Mutations at the modelled interface of a nanobody and a nucleotidyl transferase domain

The target was a polymerase nucleotidyl transferase domain-containing protein from Spirochaetota, with the sequence: MDPAVSYFSTLLRKKLSSNLKEVMLFGSRAREDHHEGSDYDFLIILDRKNKDIIKLIREIEIDFLNKYDTVSASIIYDESEWEKRKTFPIGINILREGKKI

The starting nanobody, numbered sequentially along its chain, was: QVQLQESGGGLVQAGGSLRLSCAASAAIFSSLNFGWYRQAPGKERAAAAAAIADGSTNAADSVKGRFTISRDNAKNTVYLQMNSLKPEDTAVYYCAADSVYDPDAFYWGQGTQVTVSS

In silico complex, binder last:
Amino acid sequence: MDPAVSYFSTLLRKKLSSNLKEVMLFGSRAREDHHEGSDYDFLIILDRKNKDIIKLIREIEIDFLNKYDTVSASIIYDESEWEKRKTFPIGINILREGKKI
Amino acid sequence: QVQLQESGGGLVQAGGSLRLSCAASAAIFSSLNFGWYRQAPGKERAAAAAAIADGSTNAADSVKGRFTISRDNAKNTVYLQMNSLKPEDTAVYYCAADSVYDPDAFYWGQGTQVTVSS
Repeated sequence: MDPAVSYFSTLLRKKLSSNLKEVMLFGSRAREDHHEGSDYDFLIILDRKNKDIIKLIREIEIDFLNKYDTVSASIIYDESEWEKRKTFPIGINILREGKKI
Repeated sequence: QVQLQESGGGLVQAGGSLRLSCAASAAIFSSLNFGWYRQAPGKERAAAAAAIADGSTNAADSVKGRFTISRDNAKNTVYLQMNSLKPEDTAVYYCAADSVYDPDAFYWGQGTQVTVSS
């Protein structure tokens, strides 16, 4: 597994604990058709979503940028939002190409 | 705020081809993800194909190899090329769009009827 992906996943699990239901990598890094400067695209599924949790995730993204000099971009849903989004274009794409991490 | 208008539906014989168009009235067209969905009589609406803003595409297994989705950012239009049509492809076809930038951004067209005769 890409060390950057492993770092992001580990830090998310540590900070979010049981509130983290799923984290997936998608986009060019998941397809392995990226270039060196490509963003990391993550899907984060939470039990509860609120402003404090979102702020915490944004802080993790800043830490990721500082450590790996590469942007991470996260889509953040709670479970009910994800169930709806699964059937829409972005959700279908993530289900086809995404990797659980 | 985003309006989607499908066209190109109609009656076609089995084995034939048809191209659907979805015109979008949106300045943010290039940042949207698009999908074609279909609803056959008595069935739930199901995804047929998707074209993501990053250029990637996918298609459902039932239409893979026969249907191709494409997008033209210059014309703000998404296409569904349907080849080797079967009577089972008879349905109302809907264009839909979403955006990762706005989690509440879901847009549906009004649908276009495709009928494949045997």

All structures and outcomes described here were computed, and none was tested experimentally.

The first candidate combined A50W and D98L. In the nanobody's CDR2, A50 rested on target P89, while D98 in CDR3 lay against target F88, P89 and I90 and hydrogen-bonded to the I90 backbone. The candidate ranked far worse than the starting design, which remained the current lead. It had no reliable pose. Leucine cannot form that hydrogen bond and tryptophan may have crowded P89, so either mutation could have been responsible.

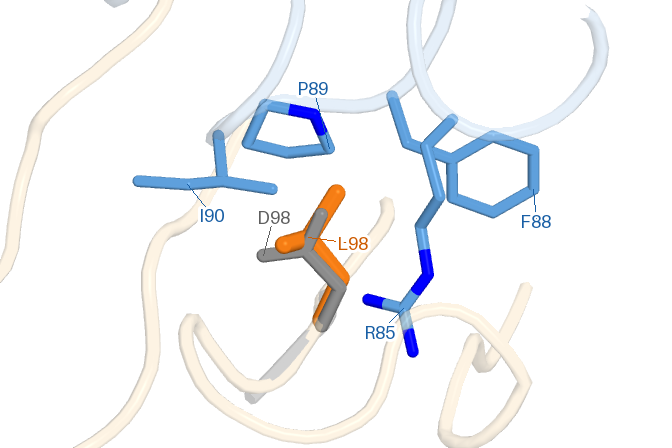
D98L is overlaid on the earlier pose near target R85, F88, P89 and I90, with the old side chain gray, the new one orange and target residues blue. Each close-up shows one of several predicted models, with close polar atoms joined by dashes; the text goes by what most predictions agree on, which may be fewer bonds.

N58G and D104W came next. Binder N58, in CDR2, leaned on target R96 and hydrogen-bonded to it, whereas D104 in CDR3 only grazed target R85. The pair was computed to be strongly unfavorable. The nanobody could not be placed with confidence, perhaps because glycine removed the side chain meeting R96 and loosened the backbone.

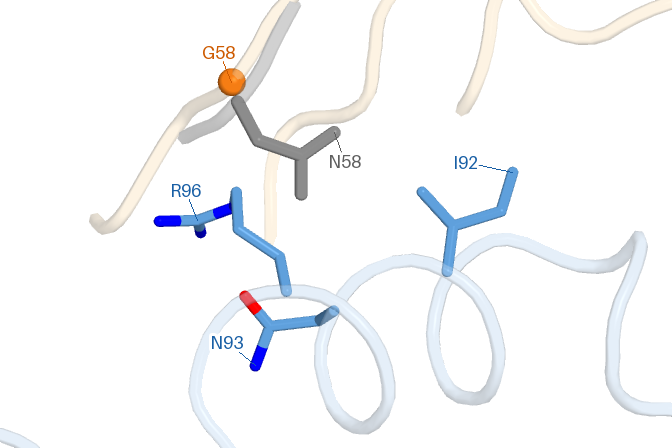
N58G is shown near target I92, N93 and R96.

Another candidate carried I52V and P103W. Binder I52, in CDR2, touched target P89 and N93, and the backbone of P103, in CDR3, hydrogen-bonded to target R85. Binding was predicted to be much weaker than for the current lead. No dependable pose emerged, leaving reduced packing by valine and crowding by tryptophan as possible causes.

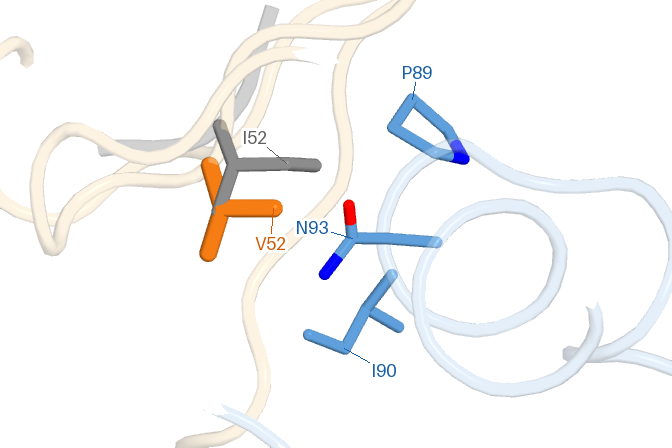
I52V is shown near target P89, I90 and N93.

D98Y and F106V replaced the aspartate bonded to the target's I90 backbone and a CDR3 phenylalanine lying across target K84, R85 and F88. This candidate also ranked far worse, and its position on the target was uncertain. Losing the carboxylate and the phenyl ring together may have weakened two neighboring points of attachment.

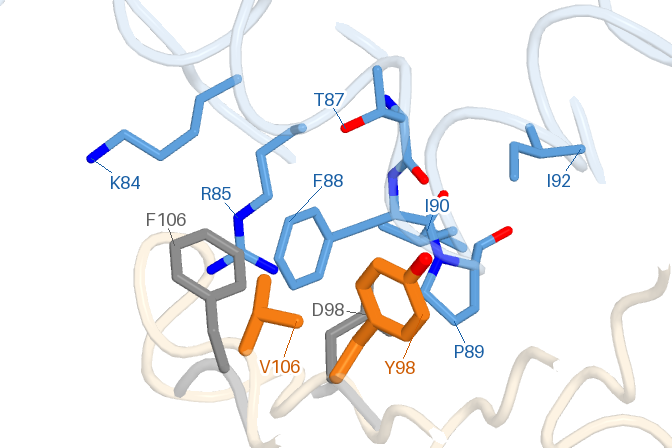
D98Y and F106V are overlaid on the earlier pose near target K84, R85, F88 and I90.

D98E and F106L changed the same two residues, which met target F88, P89 and I90 and target K84, R85 and F88, respectively. The modelled interface improved greatly, and this candidate became the current lead. Binder E98 kept the aspartate's contacts and added a salt bridge to R85, while L106 packed against R85 and F88. Elsewhere, binder N33 met target P89 and the V100 backbone bonded to target Y77, although binder Y37 lost target I92 and A59 lost its backbone bond to target R96. Glutamate's extra methylene probably let it reach the arginine while retaining the I90 backbone bond, but the two mutations' contributions were not separated.

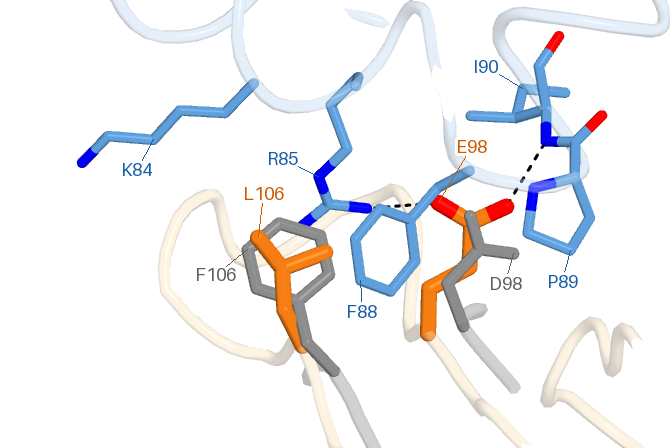
D98E and F106L are shown with target K84, R85, F88, P89 and I90.

On this background, N58L replaced a residue touching target R96, and E98F replaced the glutamate linking target R85 to the I90 backbone. The candidate ranked worse than the current lead. The nanobody adopted another pose, with L58 against target R58 and I62, and F98 against target D39, V71 and A73. The move suggested that glutamate's polar bonds had helped specify the original site.

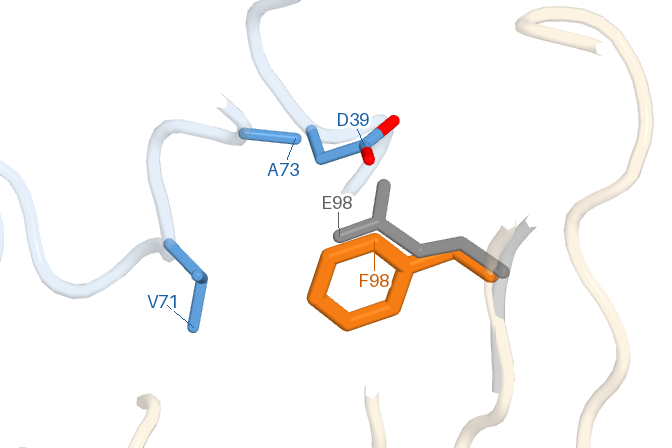
E98F is shown near target D39, V71 and A73, with the old binder overlaid on the new pose.

I52M was then paired with P103Y. Binder I52 still met target P89 and N93, while P103 touched target E81 and bonded through its backbone to R85. The modelled interface deteriorated sharply. M52 added contact with target I90, Y103 kept the R85 bond but not the E81 contact, and binder Y37 and A47 reached target I92. However, binder S99 lost its backbone bond to R85, and V100 lost target I75 and Y77. The bulky tyrosine may have displaced CDR3 at a cost that the added packing could not offset.

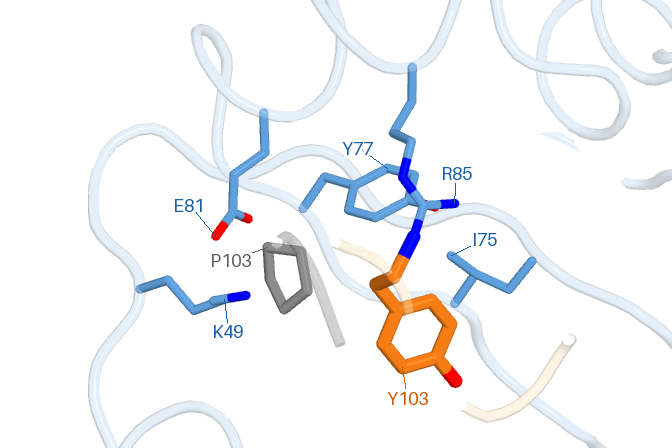
P103Y is shown with target I75, Y77, E81 and R85.

S56E altered a CDR2 serine in marginal contact with target R31, and the accompanying E98M altered the salt-bridge partner of target R85. Predicted binding was much weaker, with no convincing pose. Methionine roughly matches glutamate in length but has no charge, suggesting that reach alone was insufficient, although S56E may also have contributed.

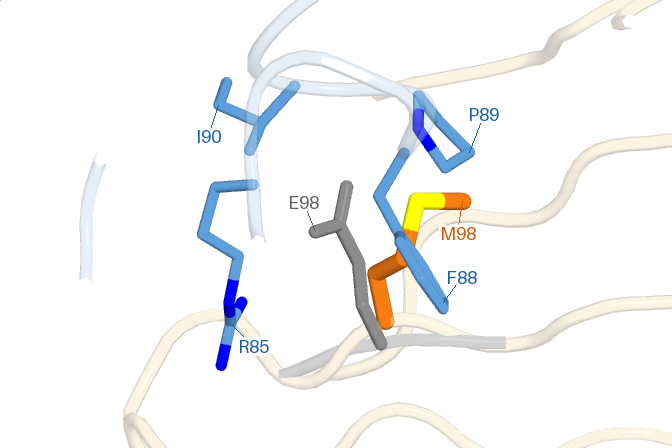
E98M is overlaid on the earlier pose near target R85, F88, P89 and I90.

The next mutations were N33P, in a CDR1 residue resting on target P89, and A59S, in a CDR2 residue that scarcely reached target R96. Together they were computed to be highly unfavorable. No reliable complex was obtained; proline may have distorted the backbone at the end of CDR1.

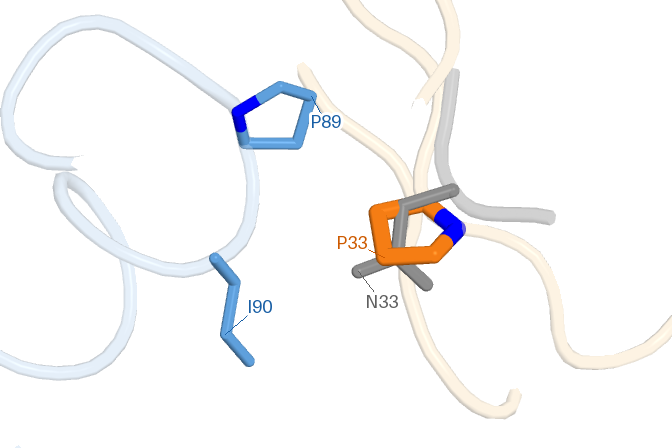
N33P is overlaid on the earlier pose near target P89 and I90.

N33V and P103W changed the asparagine beside target P89 and the proline beside target E81 and R85. The candidate ranked far worse than the current lead and could not be positioned confidently. Every candidate with an aromatic residue at binder position 103 had fared poorly, hinting at limited room there, though each carried a second mutation.

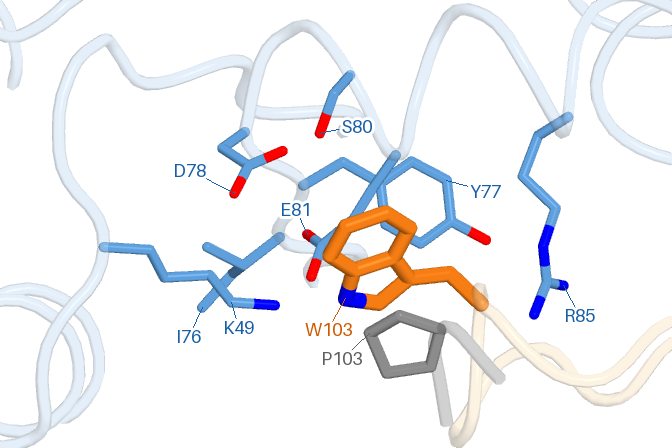
P103W is overlaid on the earlier pose near target K49, Y77, E81 and R85.

Within CDR2, I52L and N58L were made together, at residues touching target P89 and N93 and target R96, respectively. This candidate was predicted to bind more tightly and became the current lead. L52 retained its predecessor's partners, while L58 spread across target I92, N93 and R96. Leucine plausibly suited this helix by covering I92 and the carbon portions of its polar neighbors. The earlier setback with N58L therefore probably reflected its pairing with E98F.

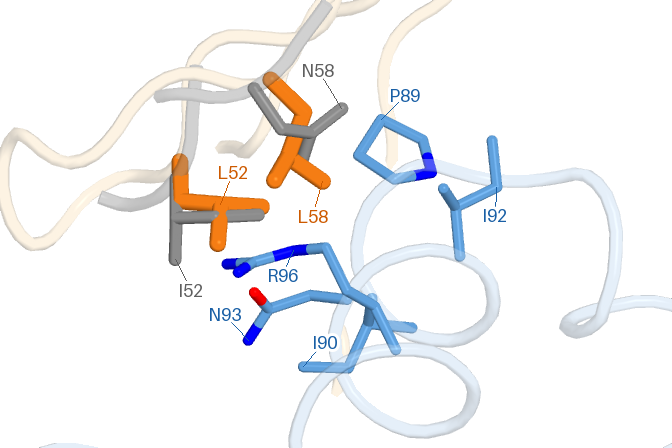
N58L and I52L are shown with target P89, I92, N93 and R96.

F34H and L58V followed. Binder F34, in CDR1, only brushed target P89, whereas L58 covered target I92, N93 and R96. The modelled interface deteriorated. H34 remained peripheral, and V58 kept only R96. Valine was probably too short to span the helix surface, although histidine might also have disturbed the nanobody's own packing.

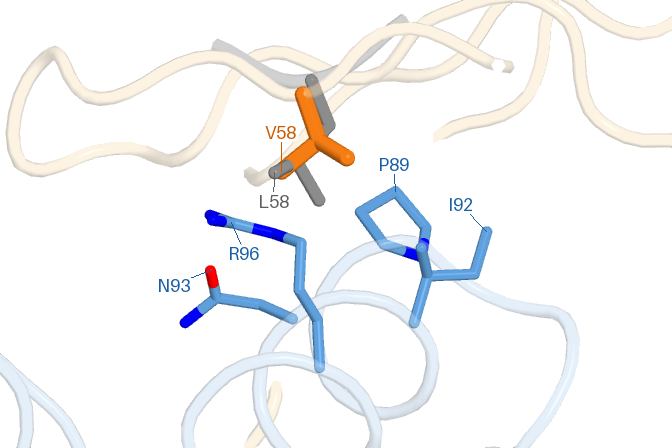
L58V is shown with target P89, I92, N93 and R96.

In CDR3, L106F was combined with Y107F. In the current lead, L106 lay against target K84, R85 and F88, and Y107 made glancing contact with F88. The candidate ranked worse. F106 retained only F88, and F107 had no persistent contact. The backbone of binder A105 gained a bond to R85, but binder K64 approached the similarly charged target R96. Leucine appeared to fit beside K84 and R85 better than a rigid ring.

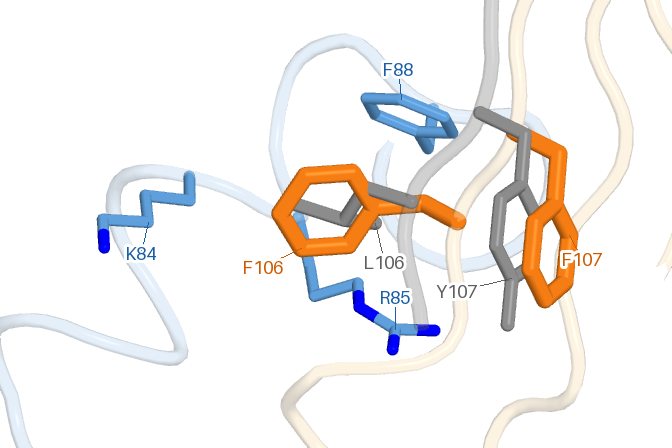
L106F and Y107F are shown with target K84, R85 and F88.

F34I and P103D replaced the phenylalanine at the fringe of target P89 and the proline contacting target E81 and R85. The combination was computed to be very unfavorable and gave no trustworthy pose. Aspartate may have been repelled by E81, though an effect of I34 on the nanobody's fold could not be excluded.

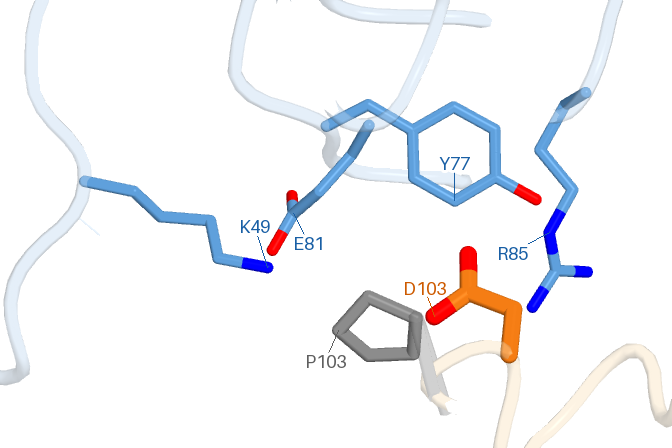
P103D is overlaid on the earlier pose near target K49, Y77, E81 and R85.

Another candidate joined E98Y with V100F. Binder E98 held target R85 and the I90 backbone, while V100 packed against target I75 and I90 and made a backbone bond to Y77. It ranked far worse than the current lead. In an altered pose, Y98 met target D39 and A73, and F100 touched I75. The resemblance to the E98F candidate supported the inference that glutamate helped hold the nanobody in register.

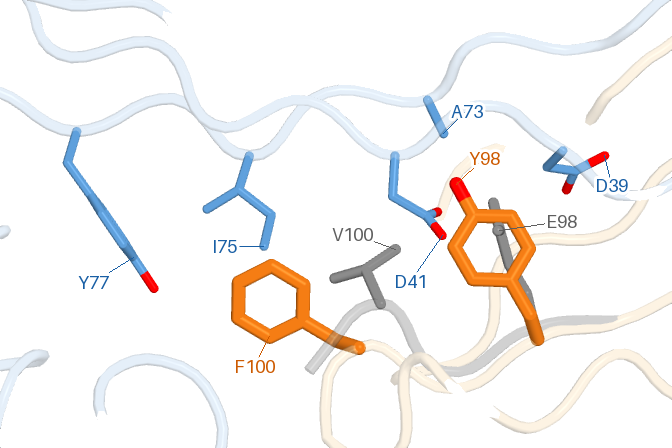
E98Y and V100F are shown near target D39, A73 and I75, with the old binder overlaid on the new pose.

V100W and Y107L changed the valine contacting target I75, Y77 and I90 and the tyrosine skimming target F88. The nanobody was predicted to bind far more weakly, and its placement was unresolved. As with phenylalanine at position 100, a large ring may have exceeded the space beside the target's isoleucines.

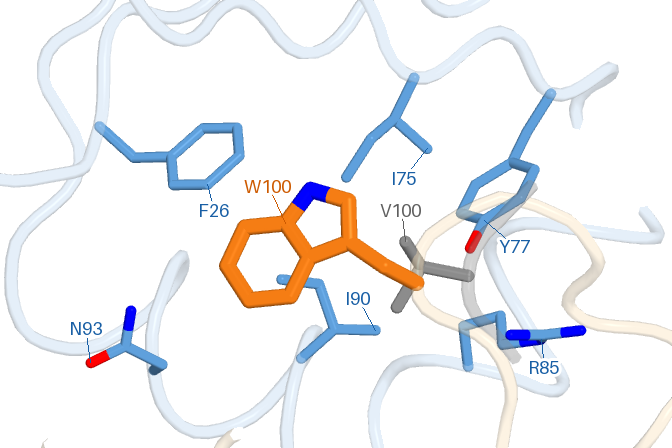
V100W is overlaid on the earlier pose near target I75, Y77 and I90.

N33L and L106N were introduced where the binder met target P89 and target K84, R85 and F88, respectively. The candidate ranked far worse and lacked a credible pose. Polar asparagine was probably a poor substitute for leucine against F88, but the loss of N33 had also accompanied earlier setbacks.

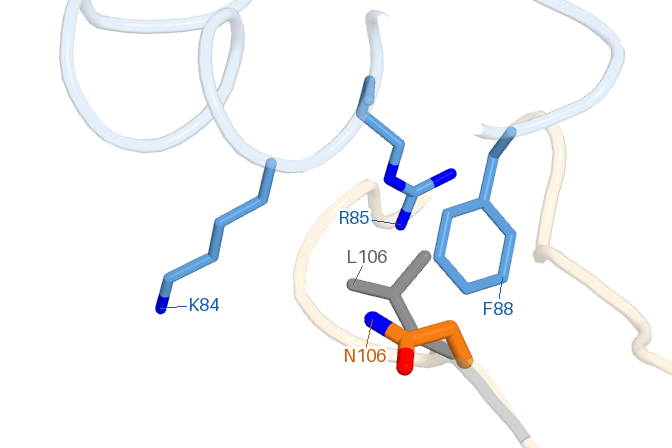
L106N is overlaid on the earlier pose near target K84, R85 and F88.

S99D and P103A affected two CDR3 residues whose backbones hydrogen-bonded to target R85, with P103 also touching target E81. The modelled interface improved, and both mutations were kept. The backbone bonds persisted, A103 packed against target Y77 as well as E81, and binder Y101 gained contact with target S74. Alanine may have let the loop settle closer, and aspartate may have complemented the charge of R85, although it formed no salt bridge.

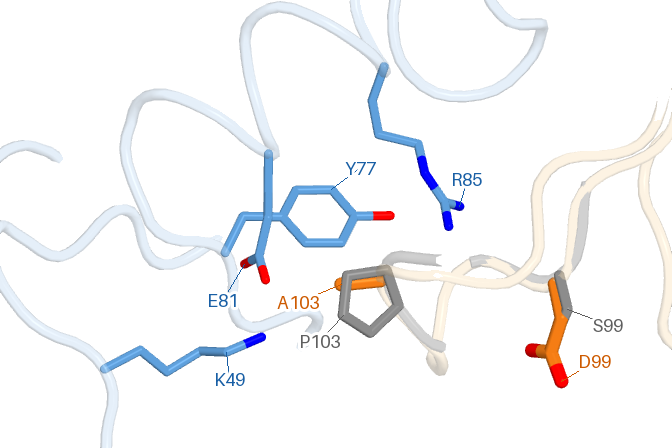
P103A and S99D are shown with target K49, Y77, E81 and R85.

This candidate was the best overall, carrying I52L, N58L, D98E, S99D, P103A and F106L. It ranked far better than the starting design, and its interface was predicted with confidence. Its sequence was: QVQLQESGGGLVQAGGSLRLSCAASAAIFSSLNFGWYRQAPGKERAAAAAALADGSTLAADSVKGRFTISRDNAKNTVYLQMNSLKPEDTAVYYCAAEDVYDADALYWGQGTQVTVSS

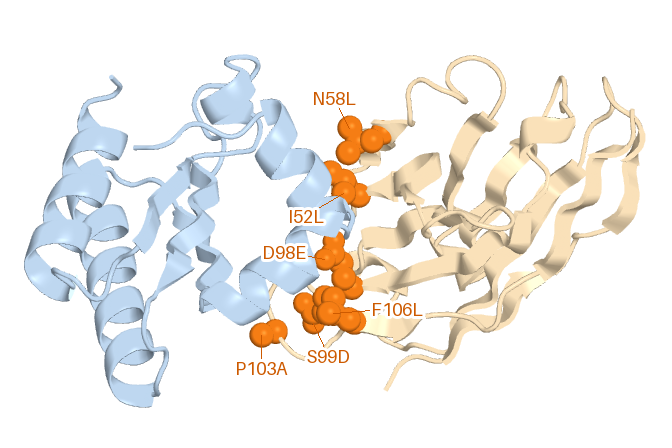
The final complex is shown with the target pale blue, the binder pale orange and side chains differing from the start as orange spheres.

Taken together, the predictions favored a binder that gripped target R85 and the adjoining stretch from F88 to I90. Glutamate at binder position 98 linked the arginine to the I90 backbone, while the backbones of binder residues 99, 102 and 103 also bonded to R85. Largely nonpolar packing surrounded this polar center: binder L106 and W108 covered target F88, binder N33, A50 and L52 met target P89, and binder V100 and Y101 lay on target I75. Leucine at binder position 58 reached target I92 and N93, and the nanobody's framework Y37 bonded to the target's T87 backbone.

Because mutations were made in pairs, individual preferences remained inferences. Within that limit, the predictions favored a binder with glutamate at 98, leucines at 52, 58 and 106, valine at 100, a small neutral residue at 103 and asparagine retained at 33. They disfavored removing the carboxylate at 98, putting smaller or polar residues at 58 or 106, placing an acid beside target E81, and introducing aromatic bulk at binder positions 50, 100 or 103.